Scientist: The target is small nuclear ribonucleoprotein E from Agaricomycotina: MSGRKVMVQPINIIFSHLQKHNRVAIWLYDNNDFRIEAYIIGFDEFMNVVLDDAEEVYDCGAKPGKEVPPRRELGRILLKGDNITLIQPVTA

The starting binder is a nanobody, numbered sequentially along its chain: QVQLQESGGGLVQPGGSLRLSCAASGSDISGYQVGWYRQAPGKQREPVAISLSISNTYYAEPVKGRFTISRDNAQNKVYLQMNSLKPEDTAVYYCWLFNIQRAEHSWGQGTQVTVSS

Backbone model:
């Protein structure tokens, strides 16, 4: 059991998403302007993840009077685990 | 660059066991995440077991308790021990290496496992 962060099952959740090949939403540390939506295709024991078909999605940062930018395609990216706050499936 | 050769597949009756081996050459597997994927006819390739390190392993739910991944970094080999085999385990099994820093997969040629009475 990891004692460094109170993340009781983060790696098992990442493996589940890789196994199911479901699209995930990833929320970044100290960033309320956008999330990443992607497929997880690989990871390591430090929770670094490789994402495929990744997009930056801006609708979560929408503010009154401001237009929401279109999604930005990122392709395949490596995301460092210490920047990740939350991983959840896109639309159940 | 890294080359993978699977062996150990075959035809086995339900309840039986097989041990798959994967010999790697061209690079030291100690720097890779390693694993086994499988692909049944008409289905997408799916992970079966992944080893992030010698003591850090993860299994797909249908195979937990029945399959065991192991690695021998000194001999540059990855293994999959498959016990209590079921017809739904029938698939081509692929050895998989992943270099997370380069976002690169390496795949073997696959070995057929058929579980049938």
């Amino acid at each position: 059991m990891s004692g460094r962060k109170v993340m009781v099952q983060p790696i098992n959740i990442i493996f589940s998403h890789l196994q199911k090949h479901n699209r995930v939403a990833i929320w970044l540390y100290d960033n309320n302007d956008f999330r990443i939506e992607a497929y997880i295709i690989g990871f390591d024991e430090f929770m670094n993840v490789v994402l495929d078909d990744a997009e930056e999605v801006y609708d979560c940062g929408a503010k009154p009077g401001k237009e929401v930018p279109p999604r930005r395609e990122l392709g395949r990216i490596l995301l460092k685990g210490d920047n990740i706050t939350l991983i959840q499936p896109v639309t159940a | 660059q890294v080359q993978l050769q699977e062996s150990g597949g075959g035809l086995v009756q339900p309840g039986g066991s097989l041990r798959l081996s994967c010999a790697a050459s061209g690079s030291d597997i100690s720097g890779y995440q390693v694993g086994w994927y499988r692909q049944a006819p008409g289905k997408q390739r799916e992970p079966v077991a992944i080893s992030l390190s010698i003591s850090n392993t993860y299994y797909a739910e249908p195979v937990k308790g029945r399959f065991t991944i192991s690695r021998d970094n000194a001999q540059n080999k990855v293994y999959l021990q498959m016990n209590s085999l079921k017809p739904e385990d029938t698939a081509v099994y692929y050895c998989w290496l992943f270099n997370i820093q380069r976002a690169e997969h390496s795949w073997g040629q696959g070995t057929q496992v058929t579980v049938s009475s």

Where do they meet?

Colleague: The site spans the target's helical Ile11, Asn12, Phe15, Leu18 and Gln19, strand residues Ile41 to Asp44, Asn48 to Val50 and Leu78, and loop residues Glu45, Arg76 and Lys80. All structures and binding effects here are computed and await experimental testing. Each step swaps binder residues in the baseline, the best design so far.

Scientist: With phenylalanine in place of both Ile50 in CDR2 and Ile100 in CDR3, does the binder bind less well than the baseline?

Colleague: Yes, far less well, by prediction. Ile50 rests on the target's Phe15, and Ile100 on its Phe43, Asp44, Asn48 and Leu78. The variant has no reliable pose, and this step can't separate the two swaps.

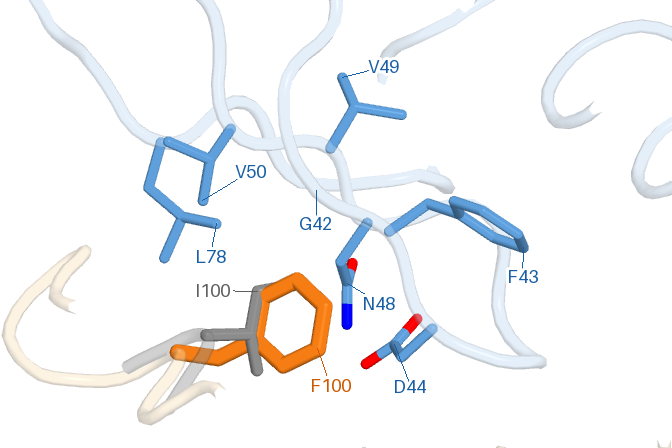
Phenylalanine in place of Ile100 near Phe43 and Leu78, with the old side chain gray, the new orange and target residues blue. Dashes in these pictures mark polar contacts in a single prediction; the text counts only contacts that most of the models share.

Scientist: Would I regret ordering phenylalanine in place of Leu52 in CDR2?

Colleague: Probably; predicted binding gets much worse. Leu52 lies against the target's Phe43, Asp44 and Glu45. No convincing complex emerges, perhaps because a rigid ring fits there less easily.

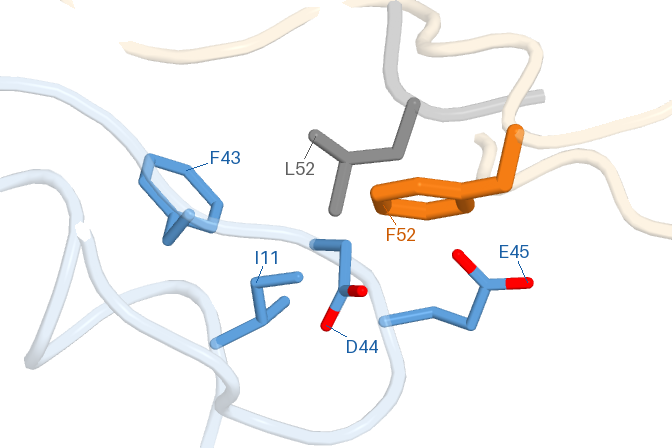
Phenylalanine in place of Leu52, near the target's Phe43, Asp44 and Glu45.

Scientist: Would you keep or drop serine in place of Ile50?

Colleague: Drop it; modelled binding suffers badly, and the pose becomes uncertain. Small, polar serine presumably can't cover the target's Phe15 as isoleucine does.

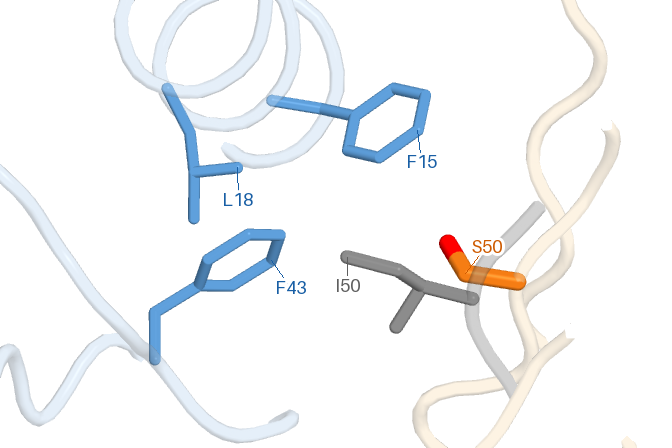
Serine in place of Ile50, near the target's Phe15, Leu18 and Phe43.

Scientist: Should tryptophan in place of His105 in CDR3 bind worse than the baseline?

Colleague: Yes, it's predicted to be worse. His105 touches the target's Ile41. Tryptophan may be too bulky here, though there's no dependable pose to check.

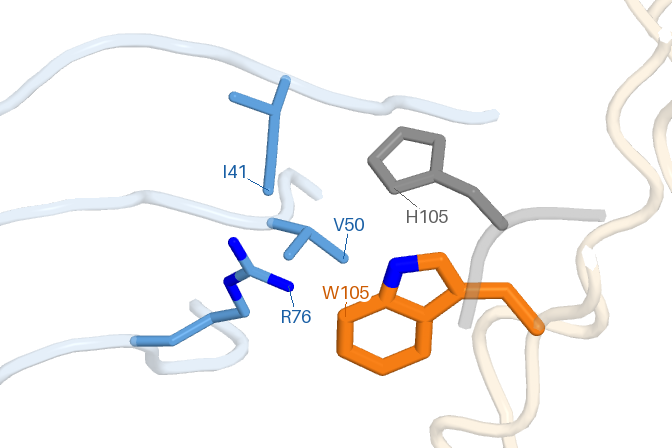
Tryptophan in place of His105, near the target's Ile41, Val50 and Arg76.

Scientist: Does asparagine in place of His105 bind less well?

Colleague: No, about as well in the model, so the baseline stays. Asparagine only grazes the target's Ile41, and the binder's Gln33 leaves the target's Asp44. Those contacts seem dispensable.

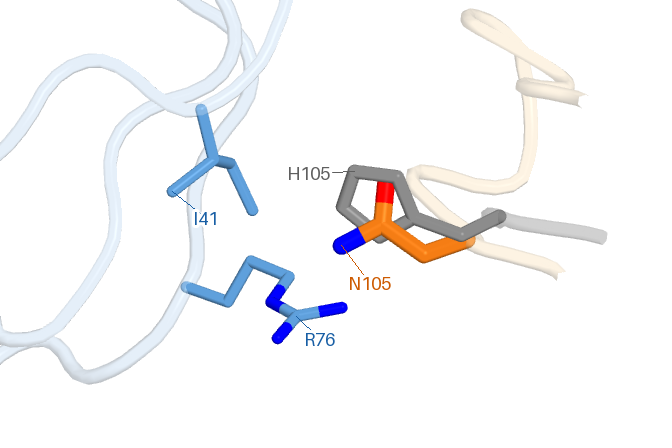
Asparagine in place of His105, near the target's Ile41 and Arg76.

Scientist: Would I regret tryptophan in place of Ile50 with lysine in place of Leu52?

Colleague: Probably; expected binding falls sharply, with no trustworthy pose. Tryptophan might crowd the target's Phe15, or lysine might bury a charge against its Phe43, despite the acidic residues nearby.

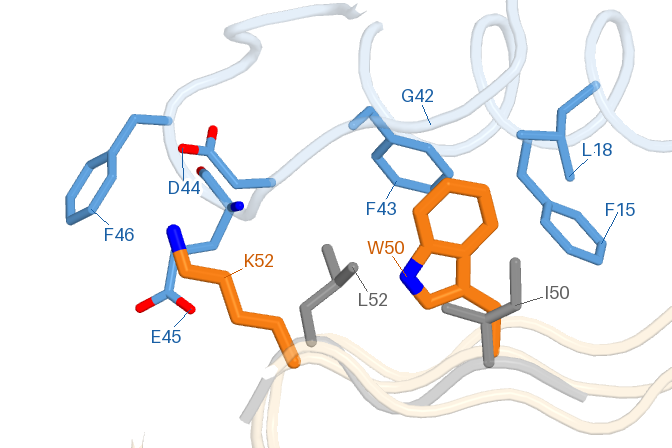
Tryptophan in place of Ile50 and lysine in place of Leu52, overlaid on the earlier pose near Phe15 and Phe43 to Glu45.

Scientist: Keep or drop lysine in place of Ile100?

Colleague: Drop it; predicted binding suffers greatly, and no clear pose remains. The target's Asp44 could pair with lysine, but its Phe43 and Leu78 probably make this spot too greasy for a charge.

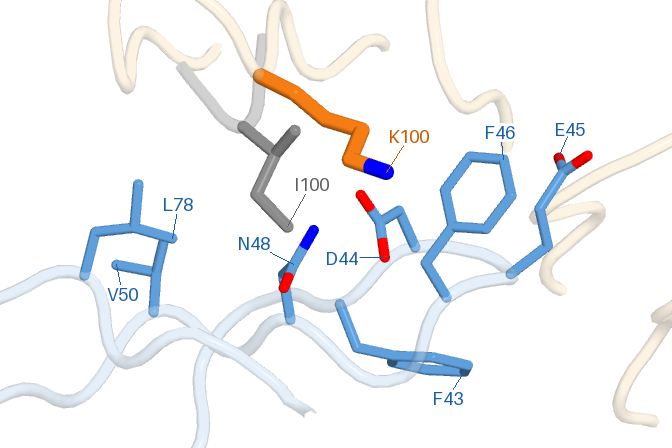
Lysine in place of Ile100, overlaid on the earlier pose near Phe43, Asp44 and Leu78.

Scientist: Should tyrosine in place of Ile100 bind worse?

Colleague: Yes, far worse by prediction. Isoleucine's packing around the target's Phe43 and Leu78 gives way to an uncertain pose. Either the ring or its hydroxyl could be responsible.

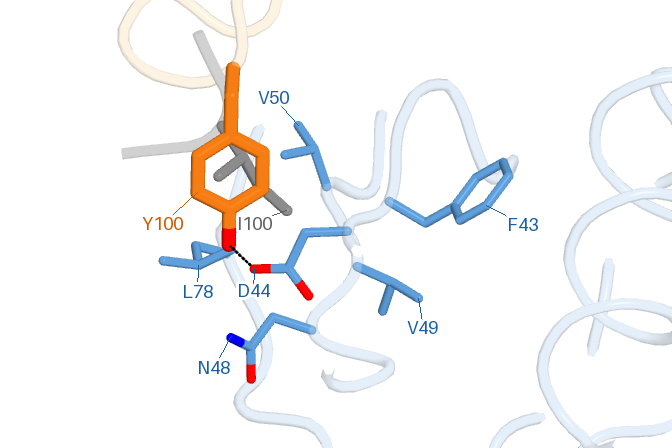
Tyrosine in place of Ile100, near the target's Phe43, Asn48 and Leu78.

Scientist: Does phenylalanine in place of Ile100, on its own, bind less well?

Colleague: No, computed binding is about equal, so Ile100 stays. The ring keeps isoleucine's partners and adds the target's Val50, while the binder's Gln33 hydrogen-bonds to the target's Phe43 backbone. That suggests tyrosine's hydroxyl is the trouble, and implicates Phe50 in the double phenylalanine variant.

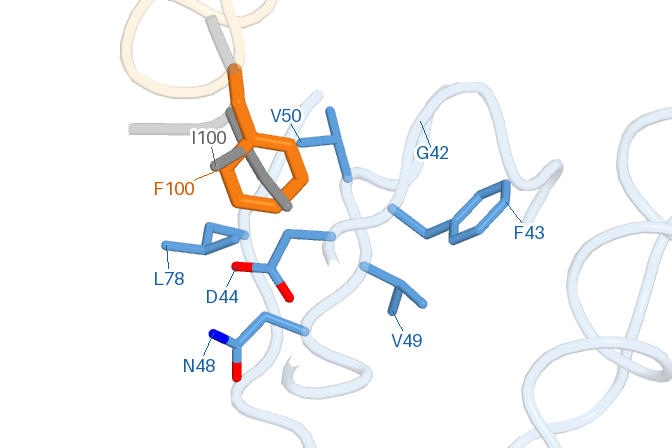
Phenylalanine in place of Ile100, near the target's Phe43, Val50 and Leu78.

Scientist: Would I regret isoleucine in place of Tyr58 in CDR2?

Colleague: No, it improves predicted binding and joins the baseline. Like tyrosine, it meets the target's Ile11, Asn12 and Phe15. The binder's framework Pro47 now reaches Phe15 too, and its Asn56 hydrogen-bonds to the target's Glu45. A smaller hydrophobic group may let the surfaces settle closer.

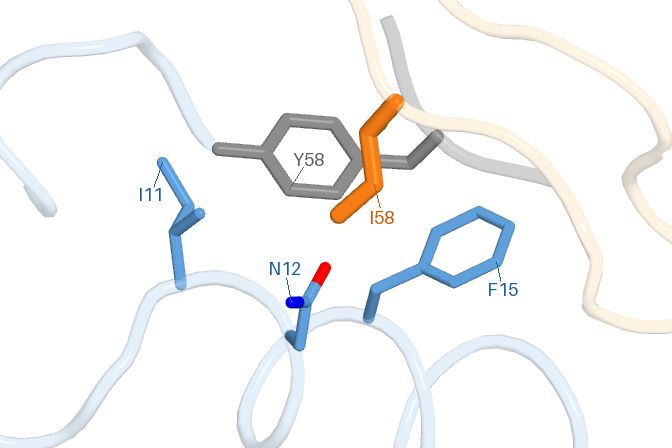
Isoleucine in place of Tyr58, near the target's Ile11, Asn12 and Phe15.

Scientist: Keep or drop tryptophan in place of Gln101 with glutamate in place of His105, both in CDR3?

Colleague: Keep them; modelled binding improves, making this the baseline. Gln101 has no lasting contact, whereas tryptophan lies on the target's Leu78 and Lys80, whose hydrocarbon portions suit a broad ring. Glu105 just brushes the target's Ile41, which the binder's Phe98 now contacts. Neither swap can take sole credit.

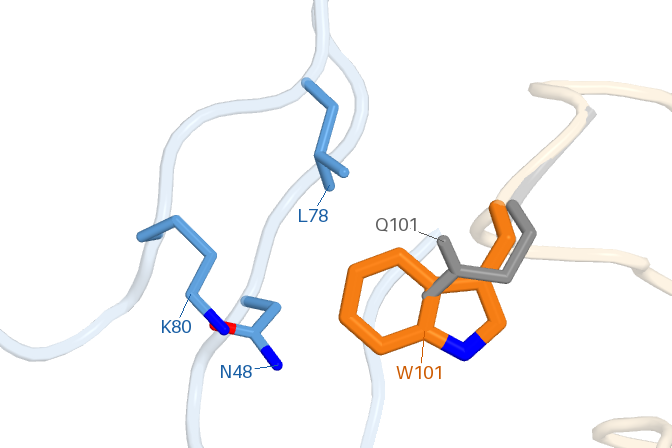
Tryptophan in place of Gln101, near the target's Asn48, Leu78 and Lys80.

Scientist: Should aspartate in place of Phe98 in CDR3 bind worse?

Colleague: Yes, much worse in the prediction, with no settled pose. Phe98 covers the target's Ile41, Gly42 and Val50, a nonpolar patch where burying a carboxylate is probably costly.

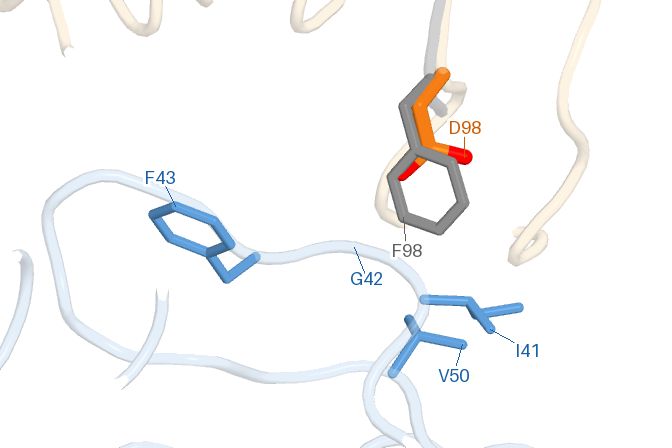
Aspartate in place of Phe98, overlaid on the earlier pose near Ile41, Gly42 and Val50.

Scientist: Does valine in place of Ile100 bind less well?

Colleague: No, it's expected to bind about as well, and the baseline stands. Valine keeps the target's Phe43 and Asp44, trading Asn48 and Leu78 for Val50. Hydrophobic character seems to matter more than exact size.

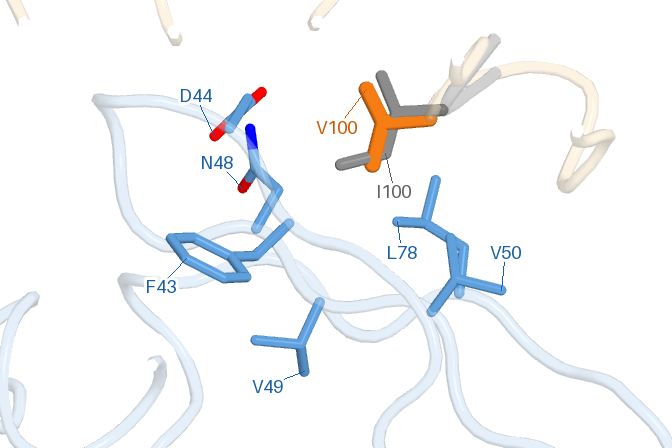
Valine in place of Ile100, near the target's Phe43, Asp44 and Val50.

Scientist: Would I regret valine in place of Leu52 with leucine in place of Ile100?

Colleague: Not really; predicted binding is about unchanged, so neither carries forward. Val52 loses the target's Glu45, and Leu100 exchanges its Asn48 for Val50. Both still press hydrocarbon against its Phe43, which may be enough.

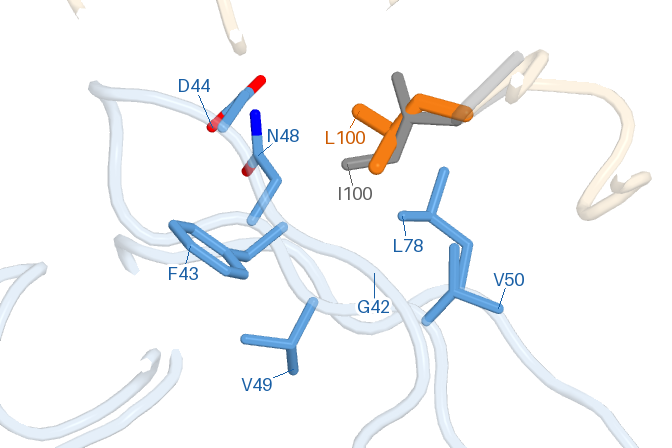
Leucine in place of Ile100, near the target's Phe43, Val50 and Leu78.

Scientist: Keep or drop leucine in place of Phe98?

Colleague: Keep it as the new baseline; computed binding improves. Leucine holds the target's Gly42 and Val50 and trades Ile41 for Phe43. The binder's Tyr37 reaches the target's Leu18, and its Glu105 forms a salt bridge with the target's Arg76, though its Ala103 loses a backbone hydrogen bond there. The smaller nonpolar side chain may allow a snugger fit.

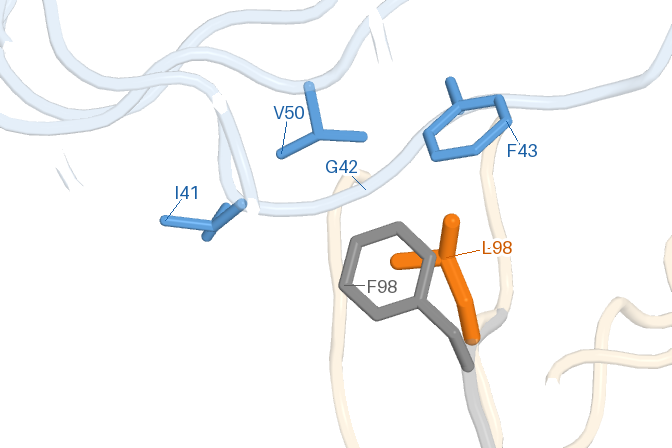
Leucine in place of Phe98, near the target's Gly42, Phe43 and Val50.

Scientist: Should methionine in place of Trp96 with glutamine in place of Trp101, both in CDR3, bind worse?

Colleague: Yes, modelled binding is worse. Trp96 skims the target's Ile41 and Gly42, while methionine makes no stable contact. Gln101 loses the target's Lys80 and hardly reaches its Leu78. Losing that cover plausibly hurts, but either swap could contribute.

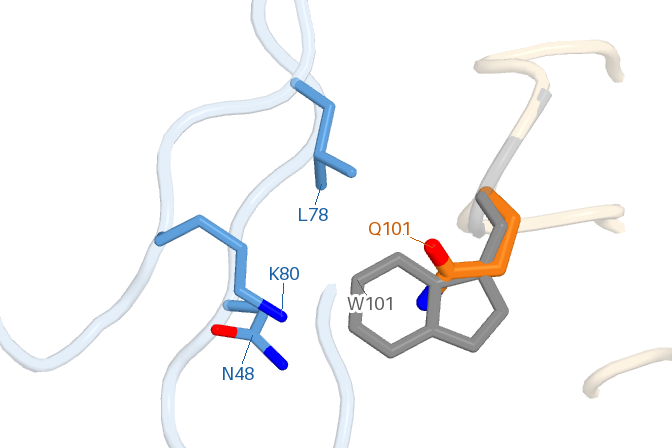
Glutamine in place of Trp101, near the target's Asn48, Leu78 and Lys80.

Scientist: Does leucine in place of Trp96 with asparagine in place of Leu98 bind less well?

Colleague: Yes, far less well by prediction, with no credible pose. Like aspartate, asparagine probably suits the target's Gly42, Phe43 and Val50 poorly, though losing Trp96 may also matter.

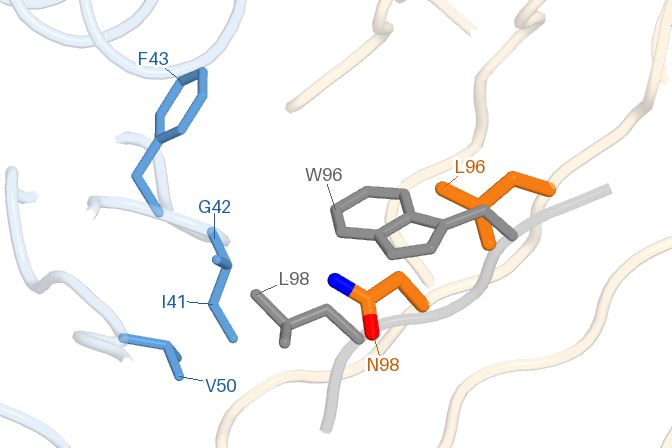
Leucine in place of Trp96 and asparagine in place of Leu98, near the target's Ile41 to Phe43 and Val50.

Scientist: Would I regret phenylalanine in place of Leu52 with arginine in place of Tyr59 in CDR2?

Colleague: Probably; expected binding gets worse. Phe52 keeps leucine's partners and adds the target's Ile11, but the binder's Ser53 and Asn56 lose their hydrogen bonds to the target's Glu45. Arg59, like tyrosine, scarcely meets the target's Phe15. The ring may displace the loop, though arginine isn't cleared.

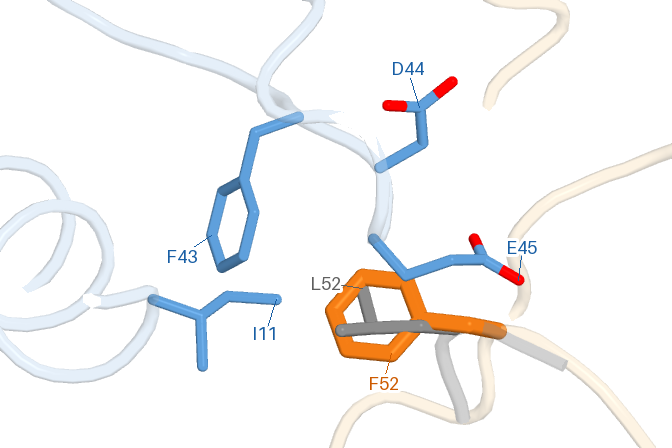
Phenylalanine in place of Leu52, near the target's Ile11, Phe43 and Glu45.

Scientist: Keep or drop proline in place of Ile50?

Colleague: Drop it; predicted binding suffers heavily. Proline still touches the target's Phe15, so the contacts don't explain the loss. It may distort the binder's backbone.

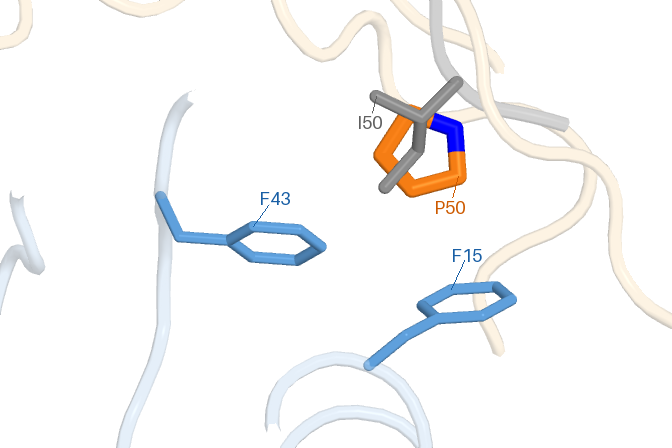
Proline in place of Ile50, near the target's Phe15 and Phe43.

Scientist: Which design comes out best?

Colleague: The one carrying Ile58, Leu98, Trp101 and Glu105, predicted to bind far better than the start, with a confidently modelled interface: QVQLQESGGGLVQPGGSLRLSCAASGSDISGYQVGWYRQAPGKQREPVAISLSISNTIYAEPVKGRFTISRDNAQNKVYLQMNSLKPEDTAVYYCWLLNIWRAEESWGQGTQVTVSS

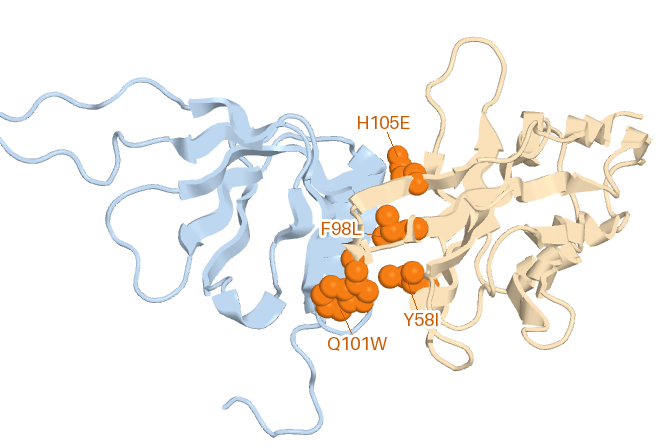
The final complex, with the target pale blue, the binder pale orange and side chains that differ from the start as orange spheres.

Scientist: So what does this target want from a binder?

Colleague: The predictions favor medium-sized aliphatic side chains over its hydrophobic surface: the binder's Ile50 and Ile58 on the target's Phe15, and its Leu52, Leu98 and Ile100 around the target's Phe43. Position 50 looks strictest, while 100 also accepts valine, leucine or phenylalanine.

At the edges, they favor the binder's Trp101 over the target's Leu78 and Lys80 together with its Glu105 beside the target's Arg76, and hydrogen bonds from its Ser53 and Asn56 to the target's Glu45. They argue against polar or charged groups at binder positions 98 and 100, serine or proline at 50, aromatic rings at 50 and 52, and tryptophan at 105.